The target is a lysozyme from Pseudomonadota, possibly one domain of a longer protein. Its site is a largely helical patch where arginines and glutamines accompany nonpolar side chains, and the binder is a 76-residue minibinder. All structures and effects described here are computed, not measured.

Target sequence: MSKLLDLIKHHEGVVKHAYQDSRSYWTIGCGRLVDEKLGGGLSDDEIDYLLANDVARCENEAVQYPFYAKMDEARKAVIISMLFNLGKPRFDQFQNMQAALLVGDYELAANEMVRGSNGGRSRWAEQVGKRADDLANMMRSGEWH

Starting binder sequence: SLERKKLFEKAEKLYKEAVKEKSFEKYEEAMKIVEELIEMLKKAGVYGDEAFDVYDLEEELKELKYQLEVEARKNQ

Backbone model:
């Protein structure tokens, strides 16, 4: 198996980004067609694999926050979801939320997720709408929604 | 502050023009302003929506840089 994979990589090349093949169809990796026009794409298993990798990367960031390890699994999922959506630079703008998390005040944390600087909705909540409300409700309750 | 607000509006305008014109020069001008804004915000200890908007624009500029590089390769 390993020698066959190496042979194919050698002959087909390995391209880490989307590119158009000689017929202008979207392709990635070792010649994997992903252009919908020819029925290309990813299988459910491949999508799950990529998602698991992306979540693991977010978890590696999340564990670096002092509030994370003591949280229940539903509230941890809220943090992962925010990092997945925002990345660290934008997530770190929620300083009042993070301070509330540090002392275990999850009701306040939920409020600070959606509360903007002027008392209206946070910029994030304006951008993603119901998604922010659902995550804030999970933070508040500790229950999956 | 008024100074940061004017800089942000200038960066937004340059970003929109860079997208429309496919201009690497205007991308660079916008990114320089955004980098300056980030340093000003850190020095002032400013967080929340104002800082969020600046980092949001930084992310959009990084995506634009990639698109401009792709376009440059197509024209070779």
């Amino acid at each position: 198996m390993s020698k066959l994979l190496d042979l194919i990589k050698h002959h087909e090349g390995v391209v880490k980004h989307a590119y158009q093949d000689s017929r202008s169809y979207w392709t990635i990796g070792c010649g994997r067609l992903v252009d919908e026009k020819l029925g290309g794409g990813l299988s459910d298993d491949e999508i799950d694999y990529l998602l698991a990798n992306d979540v693991a990367r977010c978890e590696n960031e999340a564990v670096q926050y002092p509030f994370y390890a003591k949280m229940d699994e539903a509230r941890k999922a809220v943090i992962i979801s925010m990092l997945f959506n925002l990345g660290k630079p934008r997530f770190d703008q929620f300083q009042n939320m993070q301070a509330a998390l540090l002392v275990g005040d999850y009701e306040l944390a939920a409020n600070e997720m959606v509360r903007g600087s002027n008392g209206g909705r946070s910029r994030w909540a304006e951008q993603v709408g119901k998604r922010a409300d659902d995550l804030a409700n999970m933070m508040r309750s500790g229950e999956w929604h | 502050s008024l100074e940061r607000k004017k800089l942000f509006e200038k960066a937004e305008k340059l970003y929109k023009e860079a997208v429309k014109e496919k201009s690497f020069e205007k991308y660079e001008e916008a990114m320089k302003i955004v980098e300056e804004l980030i340093e000003m915000l850190k020095k002032a200890g400013v967080y929340g929506d104002e800082a969020f908007d600046v980092y949001d624009l930084e992310e959009e500029l990084k995506e634009l840089k990639y698109q401009l590089e792709v376009e440059a390769r197509k024209n070779q």

The starting design, our first template, meets the site with its third helix and the loop before it. Each trial alters the template, the best design so far, and is compared with it.

The likely effect of Y47->L is that binding gets much weaker. In the binder's loop, Y47 lies against target Q93 and Q95, whereas the leucine variant has no reliable modelled placement. A flat aromatic ring may cover these glutamines in a way that a smaller, branched side chain cannot. Y47 stays.

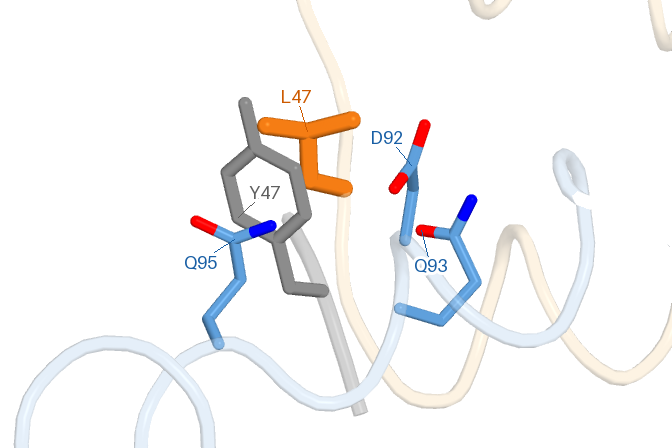
Y47->L beside target D92, Q93 and Q95, with the old side chain gray, the new one orange and target residues blue. Each close-up shows one of several predicted models, with close polar atoms joined by dashes; the text follows the consensus of the predictions, so the two can differ.

The F52->Y/D53->S variant is predicted to bind more tightly than the template. On the binder's third helix, F52 nestles among target L86, R90, Q93, F94, R123, W124 and Q127. Tyrosine keeps this packing and adds a hydrogen bond to Q127, while S53 gives up the salt bridge to R123 and only grazes it. The new bond may outweigh that loss, but this trial cannot separate the substitutions. Both enter the template.

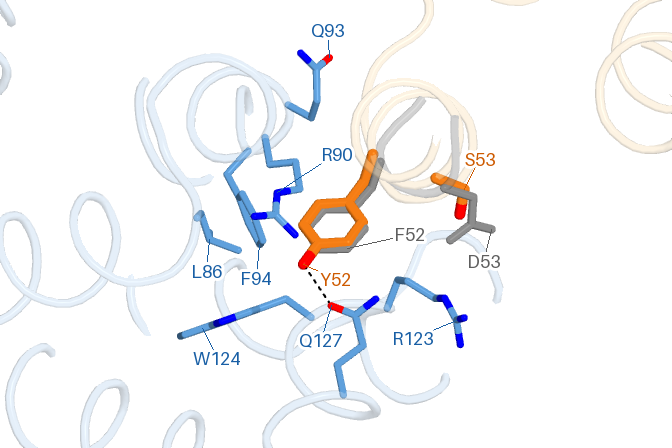
F52->Y/D53->S with target L86, R90, Q93, F94, R123, W124 and Q127.

As for E60->K, the binder is expected to bind about as well as before. Farther along the same helix, neither side chain makes a lasting contact with the target, which probably explains why reversing the charge matters so little. The template keeps E60.

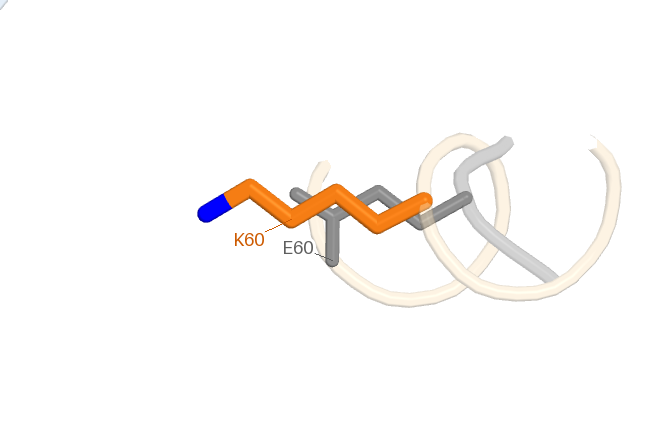
E60->K, with no target residue near enough to draw.

With D49->A in place, the modelled binder holds the target far more loosely. Near the start of the third helix, D49 hydrogen-bonds to the backbone of target S117 and R123 and also rests against S122. Alanine has no side-chain oxygens to accept such bonds, a plausible reason why no convincing complex emerges. D49 is retained.

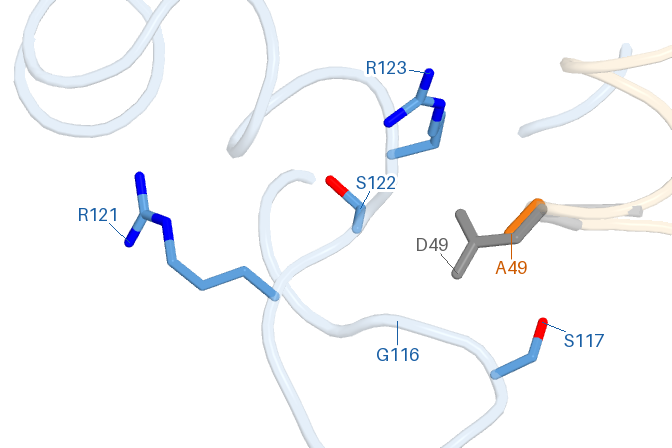
D49->A laid onto the template's pose, near target S117, S122 and R123.

The predicted effect of Y55->M is a large loss of binding. The binder's Y55, a helical turn beyond Y52, packs against target P89 and Q93. Aromatic rings stack well on proline, and flexible methionine may be a poor replacement for that rigid face. The variant finds no dependable position, and Y55 stays.

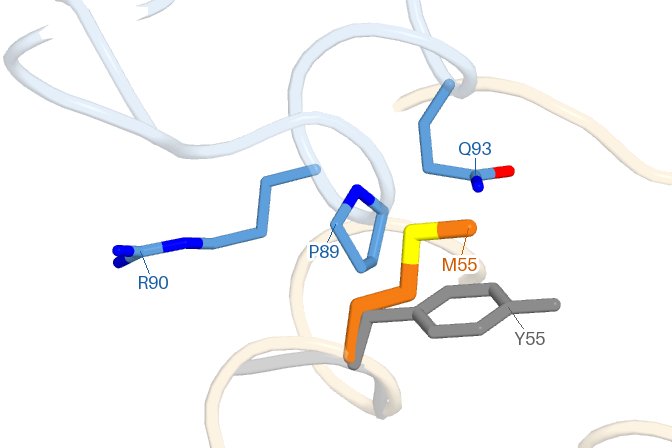
Y55->M laid onto the template's pose, beside target P89, R90 and Q93.

The D49->S/Y66->R variant is expected to bind much less tightly than the template, and its placement is uncertain. Serine is uncharged and may be too short to reach the backbone that D49 engages. The binder's Y66, late in the third helix, only brushes target H17, so position 49 is the likelier cause, although the two are not separated. Neither substitution is kept.

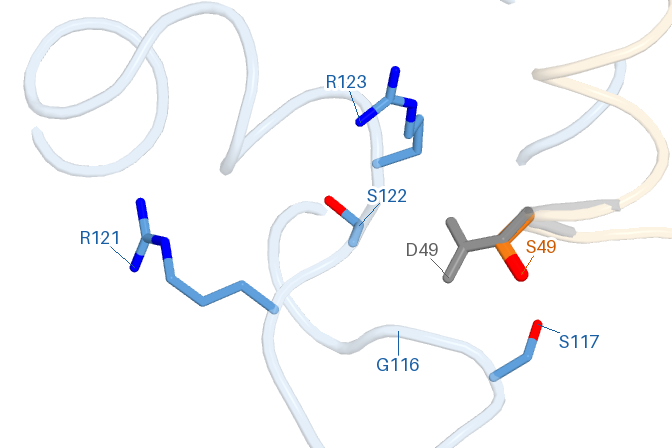
D49->S laid onto the template's pose, near target S117, S122 and R123.

As for Y52->Q/Y55->S, predicted binding ends up far worse. The pair removes both the ring seated among target L86, F94 and W124 and the ring against P89. Smaller polar side chains presumably leave these surfaces poorly covered, and no trustworthy arrangement results. Either loss could be responsible, and both tyrosines remain.

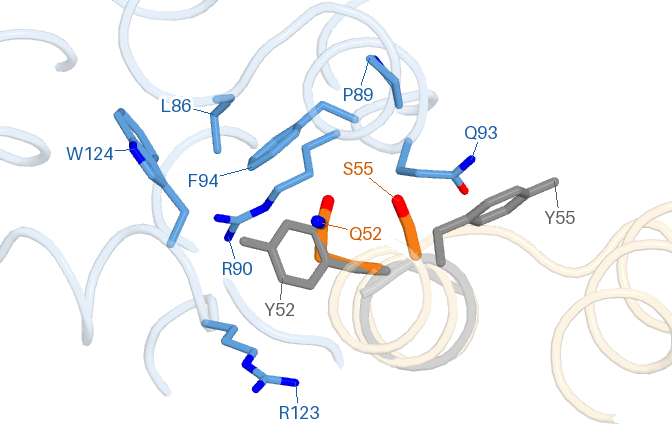
Y52->Q/Y55->S with target L86, P89, R90, Q93, F94, R123 and W124.

Once D49->N/D56->S is introduced, the binder is predicted to hold much more loosely, with no well-defined position. Asparagine keeps the size of D49 but trades an accepting oxygen for a donor group and loses the charge. On the third helix, D56 forms a salt bridge with target R90 and a hydrogen bond with Q127, and serine cannot supply the bridge. Removing these acids from an arginine-rich site probably explains the drop, though their shares are unknown. The template is unchanged.

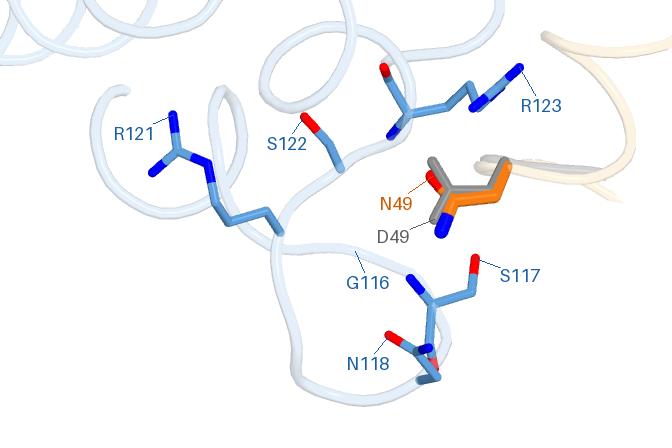
D49->N laid onto the template's pose, near target S117, N118, S122 and R123.

The likely effect of Y52->W/E58->K is that binding gets much weaker, and the complex cannot be modelled with confidence. Tryptophan may be too bulky for the space Y52 fills between target L86, F94 and W124. The binder's E58, on the same helix, has no persistent target contact, but its charge reversal could contribute indirectly. Both substitutions are dropped.

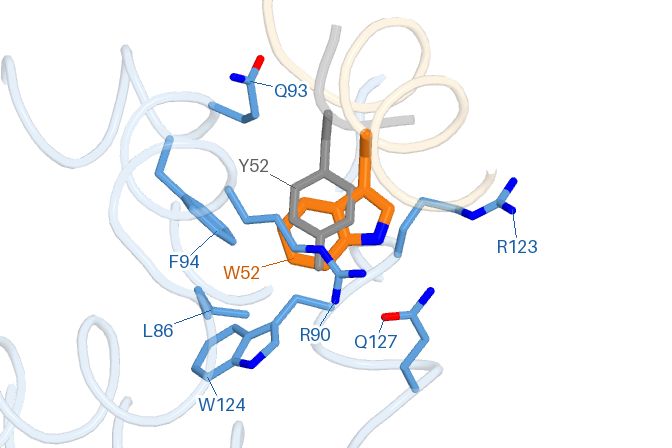
Y52->W among target L86, R90, Q93, F94, R123, W124 and Q127.

The Y52->F/D56->E variant is predicted to bind about as tightly as the template. Phenylalanine preserves most of the packing but loses the contact with target Q127. The longer E56 keeps its own hydrogen bond to Q127 and forms salt bridges with both R90 and R123, while binder S53 gains a hydrogen bond to R123. A loss and a gain may be cancelling. The template stays as it is.

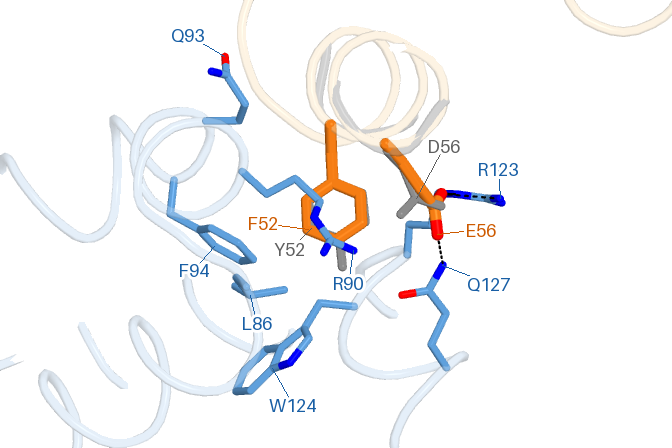
Y52->F/D56->E with target L86, R90, Q93, F94, R123, W124 and Q127.

As for D56->E alone, the modelled binder ends up binding better. Glutamate again reaches target R90, R123 and Q127, apparently helped by its extra methylene group. Binder S53 hydrogen-bonds to R123, and binder E59 gains a salt bridge with R90. This variant differs from the previous one only by its tyrosine at 52, which suggests that the hydroxyl is useful too. E56 joins the template.

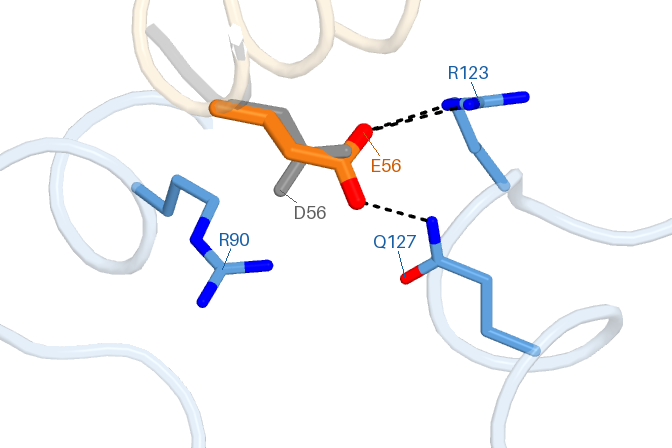
D56->E with target R90, R123 and Q127.

With G48->I/D49->Y in place, the binder is expected to grip far more loosely. In the binder's loop, G48 makes a backbone-to-backbone hydrogen bond with target Q93, a close approach that branched isoleucine could obstruct. Tyrosine meanwhile replaces the compact carboxylate that meets the backbone of S117 and R123. Either could account for the lack of a credible complex, and neither is carried forward.

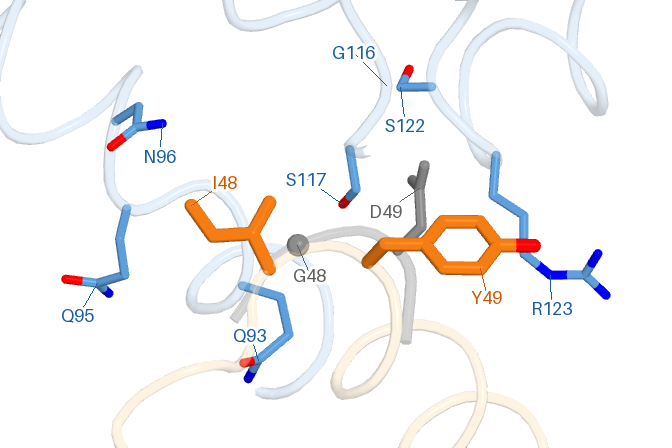
G48->I/D49->Y laid onto the template's pose, near target Q93, Q95, S117 and R123.

The predicted effect of Y55->L/E56->Y is much weaker binding, with no settled placement. Leucine takes the aromatic face away from target P89 and Q93, and tyrosine at 56 cannot form salt bridges with R90 and R123. Both losses are plausible causes, so the blame cannot be divided. Y55 and E56 remain.

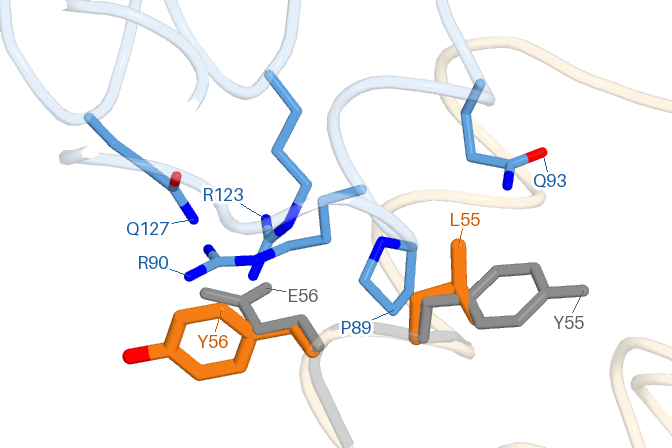
Y55->L/E56->Y laid onto the template's pose, with target P89, R90, Q93, R123 and Q127.

The S53->D/E60->K variant is predicted to bind more tightly than the template. Restored D53 packs against target R123 and forms a salt bridge where serine offered a hydrogen bond, while binder E56 loses its own bridge to that arginine. K60 still makes no lasting contact. Since E60->K alone changed little earlier, aspartate is the likelier contributor, although it is not tested alone here. Both substitutions enter the template.

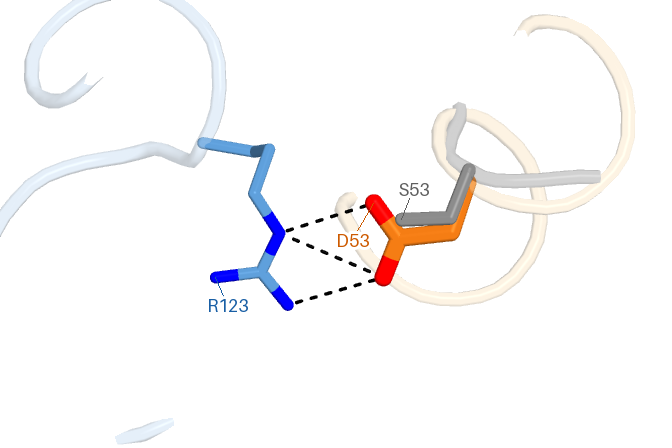
S53->D beside target R123.

As for Y55->D, the binder is expected to bind far worse, and its position becomes uncertain. Although target R90 is nearby, the role of Y55 is packing against P89 and Q93, which a short, charged side chain is ill suited to do. Together with the methionine result, this points to a need for the ring. Y55 is kept.

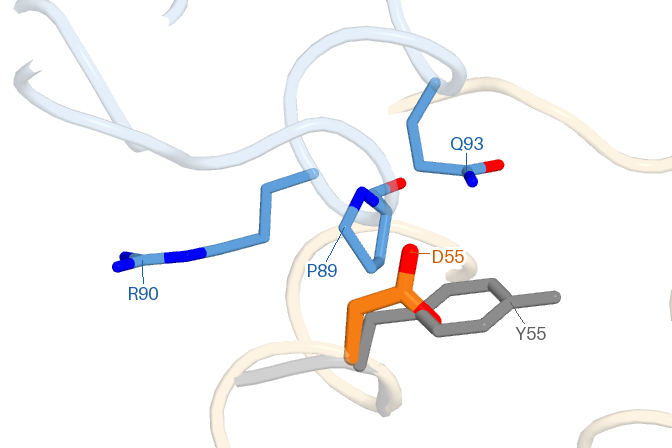
Y55->D laid onto the template's pose, beside target P89, R90 and Q93.

Once Y47->N is made, the modelled binder holds the target much more loosely and has no reliable placement. Asparagine could in principle hydrogen-bond with target Q93 and Q95, yet like leucine it lacks the broad surface that tyrosine lays against them. Ring shape therefore seems to matter more than polarity alone. Y47 stays.

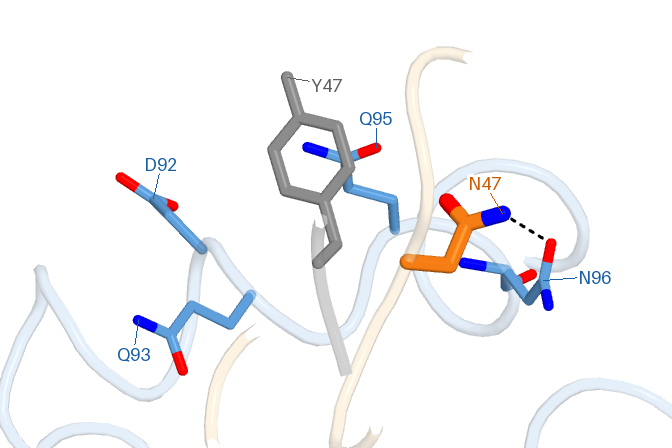
Y47->N beside target D92, Q93, Q95 and N96.

The best design overall is the template formed by S53->D/E60->K. It differs from the start by F52->Y/D56->E/E60->K, position 53 having returned to aspartate. It is predicted to bind far better than the starting design, and its interface is modelled with confidence.

Final binder sequence: SLERKKLFEKAEKLYKEAVKEKSFEKYEEAMKIVEELIEMLKKAGVYGDEAYDVYELEEKLKELKYQLEVEARKNQ

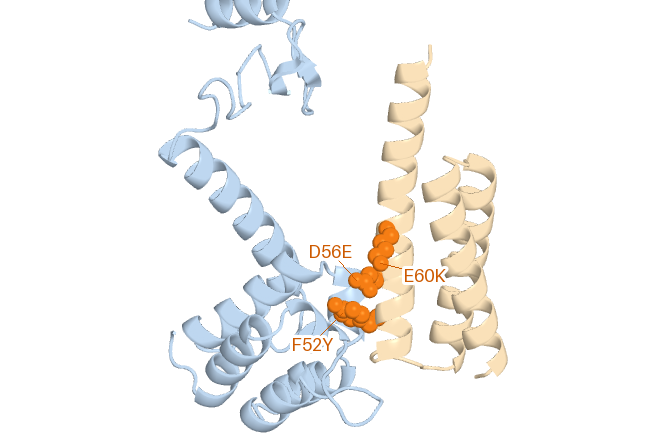
The whole final complex, with the target pale blue, the binder pale orange and side chains that differ from the start as orange spheres.

Against this target, the predictions favor aromatic packing flanked by acids. Binder position 52 needs a ring that fits among target L86, F94 and W124, preferably tyrosine, which in the final model hydrogen-bonds to R90 and Q127. Tyrosine is also favored at 47, against Q93 and Q95, and at 55, against P89 and Q93. Aspartate at 49 engages the backbone of S117 and R123, and glycine at 48 lets the loop bond to the backbone of Q93. The target's arginines call for negative charge, with D53 facing R123 and with E56, preferred over aspartate, joining E59 at R90. Position 60 appears to accept either charge.

The predictions argue against replacing the rings at 47 and 55 with aliphatic or small polar side chains, and against removing the carboxylate at 49. Bulk at 48, tryptophan or glutamine at 52, and an uncharged residue at 56 also look unfavorable, although that evidence comes only from paired substitutions.